# Nanobody replacements against a DUF3108 domain-containing protein

The target is a DUF3108 domain-containing protein from Bacteroidaceae.

Target sequence: MKLKNLLLMGVMLIATSAVAQENCTFFFPNQEGQQVTRNCYTANGKLSSILVYRVDQVYDYPSGTEAIASYTFSNAAGKLINSGQMVARCNDGDFSMSMNGATTFPAAMDMMNTDVYMIGDLMNYPDAMSDPTDPDDDNEFDDATIRLYQKGNKNNRAEITLSDRRFVATESVDTPAGPFYCTKIKYDIDIWTPKGKIEGYGYEWYAPNIGIVRSEQYNKKNELQSYSVLEKIKK

Starting nanobody, numbered sequentially rather than by an antibody scheme: QVQLQESGGGLVQAGGSLRLSCVASGRILGTKEMVWFRQAPGKERKFVAAIYYRATKYAESVKGRFTISRDNAKNTVHLQMNSLKPEDTAVYYCHSFDPKNREDYWGKGTQVTVSS

This is the structural model for those sequences.
């Protein structure tokens, strides 16, 4: 066997292994028709709202996957607060998803209605989170900003920035939909409104192929403001 | 720097159709959210539709009648408006938000008039 032929086979195998170089963990539901429900609670455990995602379409391509999902955000009585579509992507090993419809900040609830729309970043997730006990810059993510507009008037806008986003742990989380092994992410949140700035921080627990299974939001006094938990999965 | 220009407005009979286009100068890829607003005389601008990648969002008043789409090769966003009603009469604006620079970009608008 010639070394030259082995190198050509190795190069051809590496080239044809482009699918094997896709190593993105998809932190969102990724099968058409799949539906997840997450219940949102006040700090004292009272149901305040319900967030439902349903995967409408999945597009596969050589460099990754894109899922388009419909979301609805309803109050505890089932009245629609907001709805739309969002995108989640794996592209060249990098996962990202849109912020719109994912956010259940208590301070933002009063600003949400069917006439509010959100414009903002994809939230990017680095592809290398190997050791949560070894903090460095590789565990930090880009900031993400979303603006809320009502009636298209600049004077009524709010701006939400998630900053200091970082991977902090992996751990199991029990939910009504079952137990999940999760990636835990921490972030700071600033909400700019015409009435002033609201500051806090939060945690999100992500399960592969499901998305957020738990979130918690805190004020700057370290008091829990709200949390959400995955209630059910339908296929 | 991004500049947006709308076209395709005009006068149309109720029940008719129009197709609006928004062409961006500068680089607007499928990575930026593009939004249509409308403003009736003496009223505030109101959200109509948005597109981000393949994800869409519509105002309740236009769901099922309007369709937003994107042609990335031409750096263009379209609004197909069917079953038009007199209350759809407005100036239609194309909008994008640049999160990095925290800047809004607006087109100059295109007039749509729906006669009864």
């Amino acid at each position: 066997m010639k070394l030259k032929n082995l190198l050509l086979m190795g190069v051809m195998l590496i080239a044809t292994s482009a699918v094997a170089q896709e190593n993105c963990t998809f932190f969102f539901p990724n099968q058409e028709g799949q539906q997840v429900t997450r219940n949102c609670y006040t700090a004292n455990g009272k149901l305040s709202s319900i967030l439902v995602y349903r995967v409408d379409q999945v597009y596969d391509y050589p460099s990754g996957t894109e899922a388009i999902a419909s979301y609805t955000f309803s109050n505890a009585a089932g009245k629609l607060i907001n709805s739309g579509q969002m995108v989640a992507r794996c592209n060249d090993g990098d996962f990202s998803m849109s912020m719109n419809g994912a956010t259940t900040f208590p301070a933002a609830m009063d600003m949400m209605n069917t006439d509010v729309y959100m414009i903002g970043d994809l939230m990017n997730y680095p592809d290398a989170m190997s050791d949560p006990t070894d903090p460095d810059d590789d565990n930090e993510f880009d900031d993400a900003t979303i603006r809320l507009y009502q009636k298209g008037n600049k004077n009524n806008r709010a701006e939400i920035t998630l900053s200091d986003r970082r991977f902090v742990a992996t751990e199991s989380v029990d939910t009504p939909a079952g137990p999940f092994y999760c990636t835990k992410i921490k972030y700071d949140i600033d909400i700019w409104t015409p009435k002033g700035k609201i500051e806090g921080y939060g945690y999100e627990w992500y399960a592969p192929n499901i998305g957020i299974v738990r979130s918690e939001q805190y004020n700057k006094k370290n008091e829990l403001q709200s949390y959400s938990v995955l209630e059910k999965i339908k296929k | 720097q991004v500049q947006l220009q709308e076209s395709g407005g005009g006068l149309v009979q109720a029940g008719g159709s129009l197709r609006l286009s928004c062409v961006a100068s500068g680089r607007i890829l499928g990575t930026k959210e593009m939004v249509w607003f409308r403003q009736a005389p003496g009223k505030e601008r109101k959200f109509v539709a948005a597109i981000y990648y393949r994800a869409t969002k519509y105002a309740e008043s236009v769901k099922g009648r309007f369709t937003i789409s994107r042609d990335n090769a031409k750096n263009t966003v379209h609004l197909q408006m069917n079953s038009l009603k007199p209350e759809d009469t407005a100036v239609y604006y194309c909008h994008s938000f640049d999160p990095k620079n925290r800047e809004d970009y607006w087109g100059k608008g295109t007039q749509v008039t729906v006669s009864s």

Every structure and binding effect described here is computed, not measured.

## Mutant 1: R54Y/P99T

R54Y/P99T is a much poorer predicted binder than the starting design, which remains the current lead. In the lead, R54 in CDR2 lies against target Y59 and I68 and forms a salt bridge with target E66, while P99 in CDR3 rests on target G120 and D121. The mutant cannot be placed reliably on the target, and this pair alone does not separate the two effects.

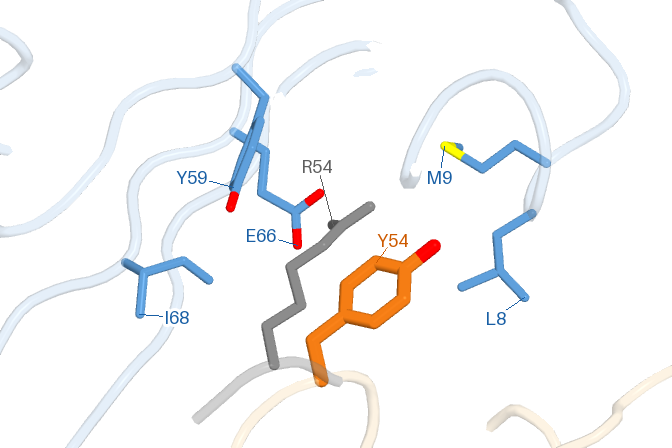
R54Y near target Y59, E66 and I68, with the old side chain gray, the new one orange and target residues blue. Only one of the repeated predictions is pictured each time, with dashes for its possible hydrogen bonds; the text follows the consensus of the predictions, so the two can differ.

## Mutant 2: R54I/K57L

R54I/K57L is computed to be strongly unfavorable. The lead's K57, also in CDR2, hydrogen-bonds to target N82 and the V116 backbone and touches target G84 and Y117. Neither aliphatic side chain can make the polar bonds of the residue it replaces, which may explain the loss, though no dependable complex emerges to show it.

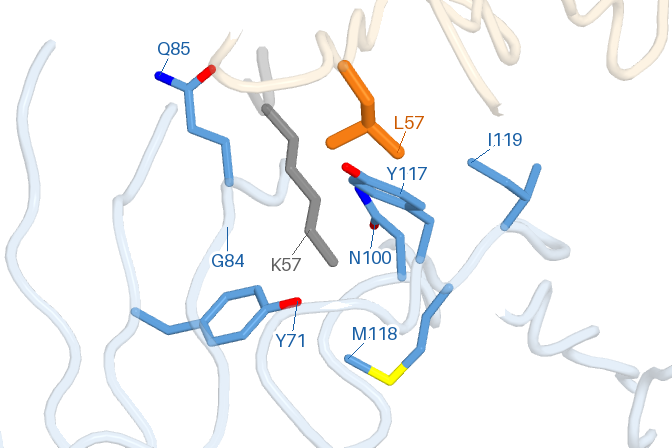
K57L with target G84, Q85, Y117 and M118.

## Mutant 3: R54L

R54L alone is predicted to be very harmful, and the binding mode is again uncertain. Leucine offers hydrophobic surface but cannot pair with target E66. Tyrosine and isoleucine share that limitation, so the missing salt bridge could account for the earlier losses too.

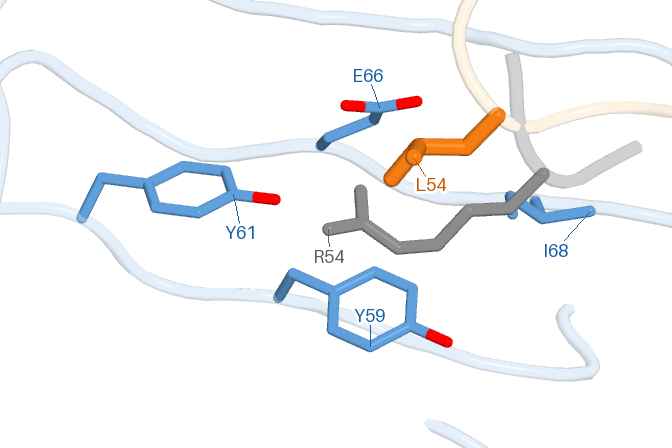
R54L with target Y59, Y61, E66 and I68.

## Mutant 4: V35W

V35W gives a far poorer predicted binder. The small CDR1 valine sits against target Y117 and I119. Tryptophan is probably too bulky for that space, although the mutant yields no trustworthy arrangement to inspect.

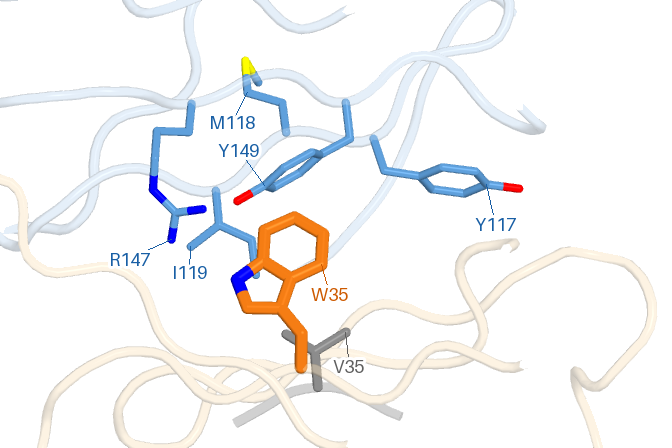
V35W with target Y117, I119 and Y149.

## Mutant 5: T56D/F97Y

T56D/F97Y is computed to be highly unfavorable, so the starting design is still the current lead. Its T56 in CDR2 hydrogen-bonds to Q85 on a target strand through both backbone and side chain, and its F97 in CDR3 leans on target I119 and R147. Aspartate may disturb the strand pairing, or the added hydroxyl may fit badly. With the mutant's placement unresolved, the cause stays open.

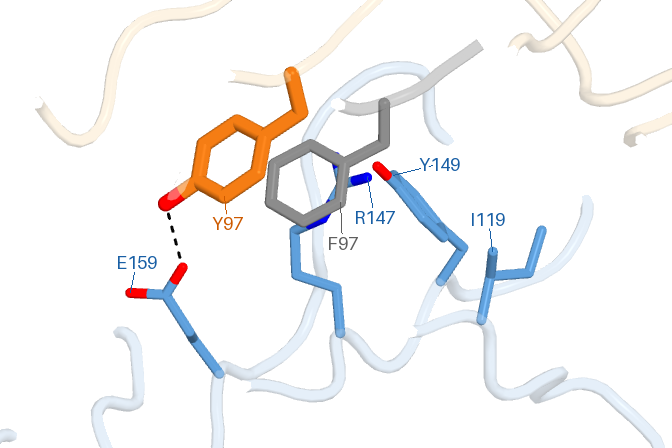
F97Y with target I119, R147, Y149 and E159.

## Mutant 6: Y52L/K57Q

Y52L/K57Q is a much better predicted binder and becomes the current lead. In CDR2, L52 keeps the tyrosine's hydrophobic contacts with target V87 and L122, but gives up target S98 and a hydrogen bond to the L122 backbone. Binder Q57 trades the lysine's contacts for a hydrogen bond to the backbone of target M118. Elsewhere, binder F37 leaves target G152, and binder D104 loses its hydrogen bond to target Y149.

The loop may seat more comfortably, but these contacts do not readily explain so large a gain, and neither replacement can be credited alone.

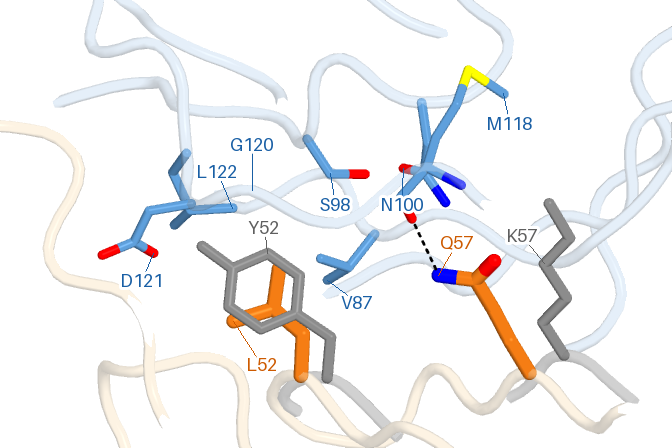
Y52L and K57Q with target V87, S98, M118 and L122.

## Mutant 7: P99S

P99S is predicted to be helpful and is carried forward. In the Y52L/K57Q background, the CDR3 proline touches target D121 and T145. Serine stays against T145 and adds a hydrogen bond to D121. Proline has no hydrogen-bond donor, so serine plausibly suits this acidic loop residue better. The earlier P99T came with R54Y and says little about this position.

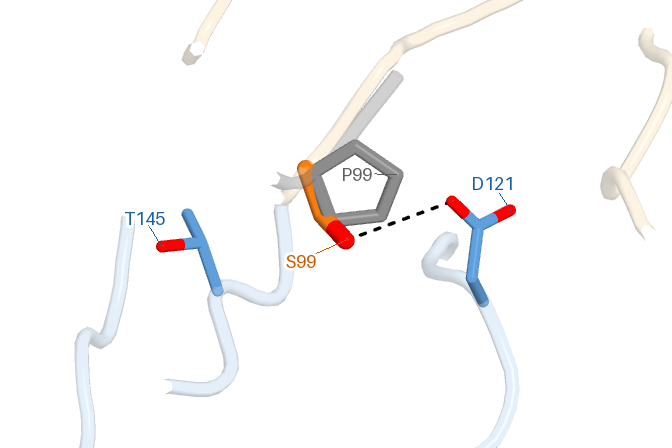
P99S with target D121 and T145.

## Mutant 8: Y53W/Y58M

Y53W/Y58M is computed to be very unfavorable and is dropped. In CDR2, W53 meets the same target residues as the tyrosine: V87, R89 and L122. Binder Y58 only grazes target Y117, and M58 makes no lasting contact. Such small contact changes leave the large loss unexplained.

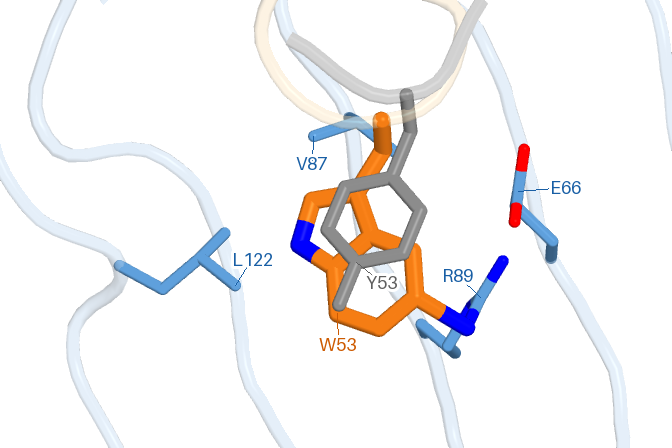
Y53W with target E66, V87, R89 and L122.

## Mutant 9: F97W/R102D

F97W/R102D makes a better predicted binder, and both CDR3 replacements enter the current lead. Binder W97 retains the phenylalanine's contacts with target T145 and R147 and extends to G120 and I146. Binder R102 forms a salt bridge with target E159 and touches W192, whereas D102 pairs with target R147, at the price of sitting near the like-charged E159.

The nanobody's framework also gains contacts: F37 and R45 reach target K154, with R45 hydrogen-bonding backbone to backbone. The broader ring, the new charge pairing or both may contribute.

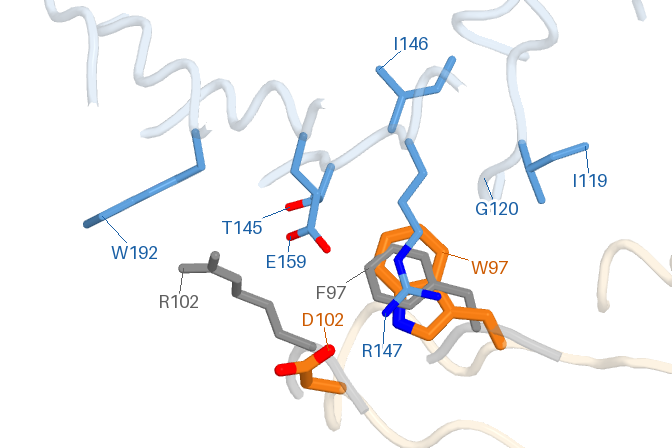
F97W and R102D with target G120, T145, I146, R147 and E159.

## Mutant 10: E33T/N101V

E33T/N101V is predicted to be harmless but brings no clear gain, so it is not kept. In CDR1, T33 preserves the glutamate's contact with target I119 and hydrogen bond to the G120 backbone, and adds hydrogen bonds to target D121. Binder position 101 in CDR3 has no persistent target contact before or after.

Binder L52 now touches target D121 and binder K100 forms a salt bridge with target D142, but binder S99 loses its hydrogen bonds to D121. The gains and losses may cancel.

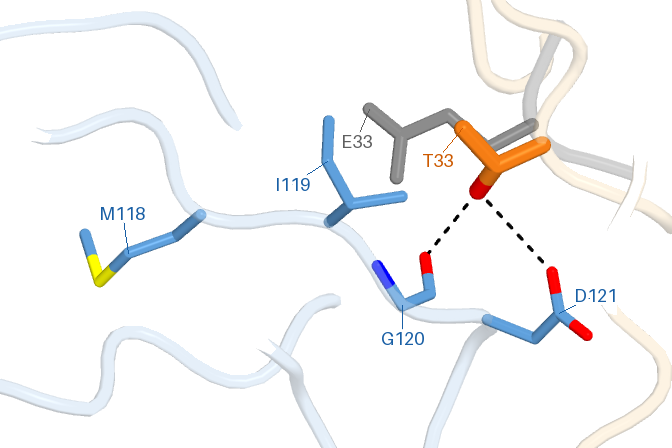
E33T with target I119, G120 and D121.

## Mutant 11: K32Y/E33T

K32Y/E33T is computed to be roughly neutral, and the current lead stands. Binder T33 again hydrogen-bonds to target D121, which binder L52 also reaches. However, the salt bridge from K32 in CDR1 to that aspartate gives way to a glancing tyrosine contact. D121 seems to exchange partners without net benefit.

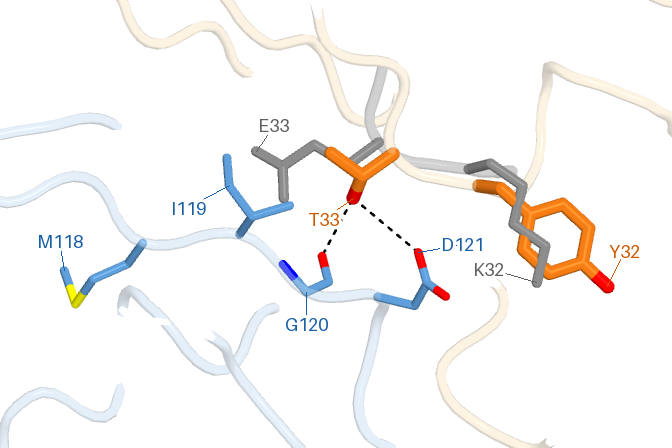
K32Y and E33T with target I119, G120 and D121.

## Mutant 12: A55F/H95W

With A55F/H95W, the nanobody is a much poorer predicted binder. The lead's A55 in CDR2 fits against target Q85, M86 and V87, while F55 reaches target I68 and leaves V87. In CDR3, H95 only brushes target R147 and Y149, whereas W95 presses on target I119.

Other binder residues lose contacts: F37 with target Y149, L52 with target V87, and T56 a backbone hydrogen bond to target Q85. Added bulk at either site may wedge the surfaces apart.

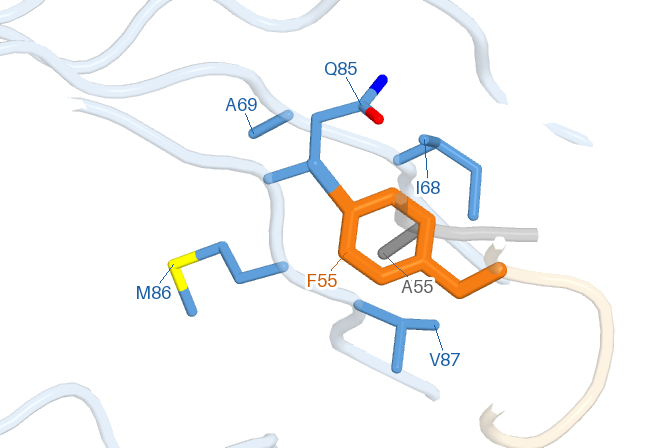
A55F with target I68, Q85, M86 and V87.

## Mutant 13: W97S

W97S is predicted to be severely harmful. The lead's indole spreads over target G120, T145, I146 and R147, whereas serine offers only a hydrogen bond to R147. Binder S99 gains contact with target T145, but binder K32 loses its salt bridge to target D121, and the framework loses part of its hold on target K154. The large ring appears to support contacts beyond its own.

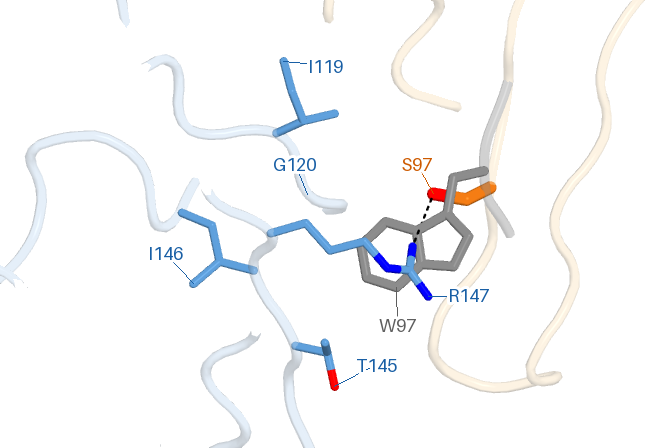
W97S with target G120, T145, I146 and R147.

## Mutant 14: W97E

W97E is a poorer predicted binder than the current lead, though by less than W97S. Glutamate lies along target R147 and forms a salt bridge with it, but misses the ring's other contacts. Binder D102 no longer sits near target E159, yet binder K32 and D104 lose their salt bridges to target D121 and R147, respectively. Charge pairing seems to compensate only partly for the lost aromatic surface.

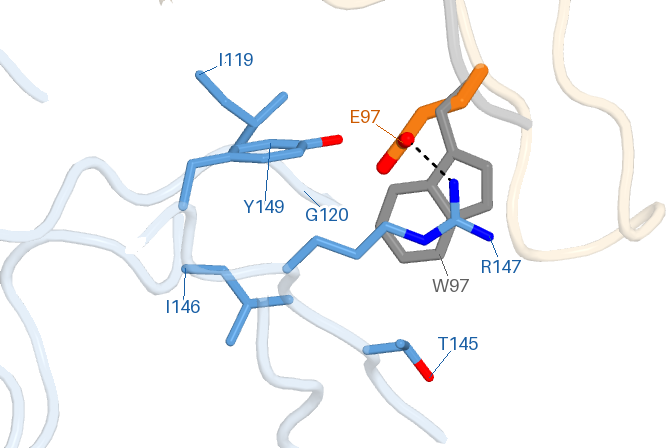
W97E with target G120, T145, I146 and R147.

## Mutant 15: T31L/E33T

Predicted binding is essentially unchanged by T31L/E33T, and the pair is not kept. Position 31 in CDR1 only skims target D121 with either side chain. Binder T33 and L52 gain their contacts with D121 as before, while binder S99 loses its backbone hydrogen bond to it and binder W97 leaves target G120. In every pairing tried, the extra bonds of T33 coincide with a loss elsewhere at D121.

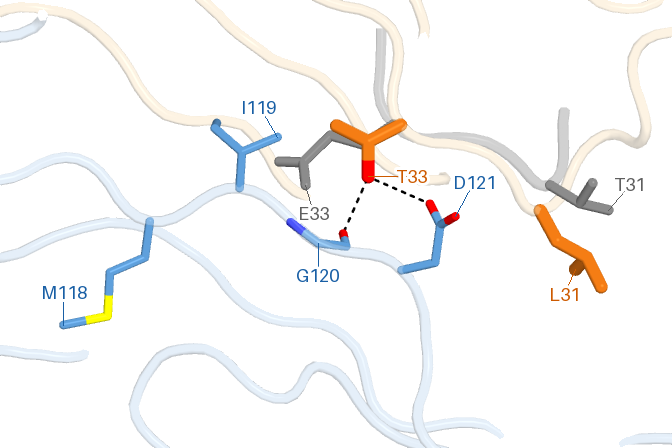
T31L and E33T with target I119, G120 and D121.

## The final design and what the target wants

The best design is mutant 9, which carries Y52L/K57Q/F97W/P99S/R102D. It is a far better predicted binder than the start, with a confidently modelled interface.

Final sequence: QVQLQESGGGLVQAGGSLRLSCVASGRILGTKEMVWFRQAPGKERKFVAAILYRATQYAESVKGRFTISRDNAKNTVHLQMNSLKPEDTAVYYCHSWDSKNDEDYWGKGTQVTVSS

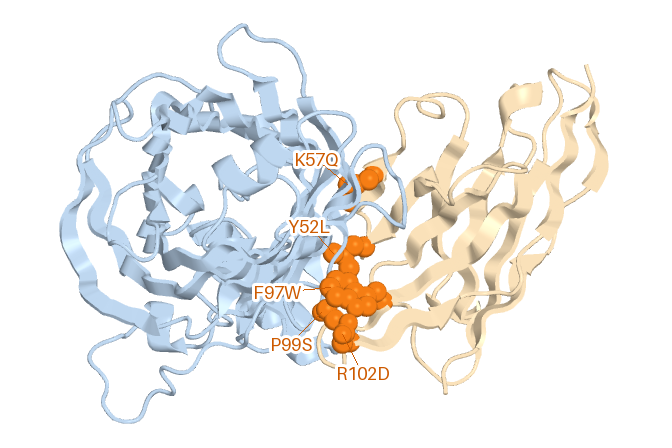
The final complex, with the target pale blue, the binder pale orange and side chains that differ from the start as orange spheres.

In CDR2, the predictions favor arginine at 54 beside target E66, with a small A55 and a hydrogen-bonding T56 along the target's Q85 strand. Binder L52 and Y53 cover the hydrophobic target residues V87 and L122, and binder Q57 bonds to the target's M118 backbone. L52 and Q57 are supported only as a pair.

In CDR3, they favor a large aromatic at 97 over target G120 and T145 to R147, and serine at 99 as a donor to target D121. Acidic binder residues 102 and 104 pair with target R147, though D102 is never tested alone. CDR1 covers target I119 through E33 and V35 and pairs K32 with target D121, while framework F37, R45 and F47 hold the target's G152 to K154 loop.

The predictions argue against a hydrophobic replacement at binder position 54, tryptophan at 35, and a small or acidic residue at 97. They also disfavor T56D/F97Y, Y53W/Y58M and A55F/H95W as pairs. Extra hydrogen bonds to target D121 bring no computed gain when existing bonds to it are lost.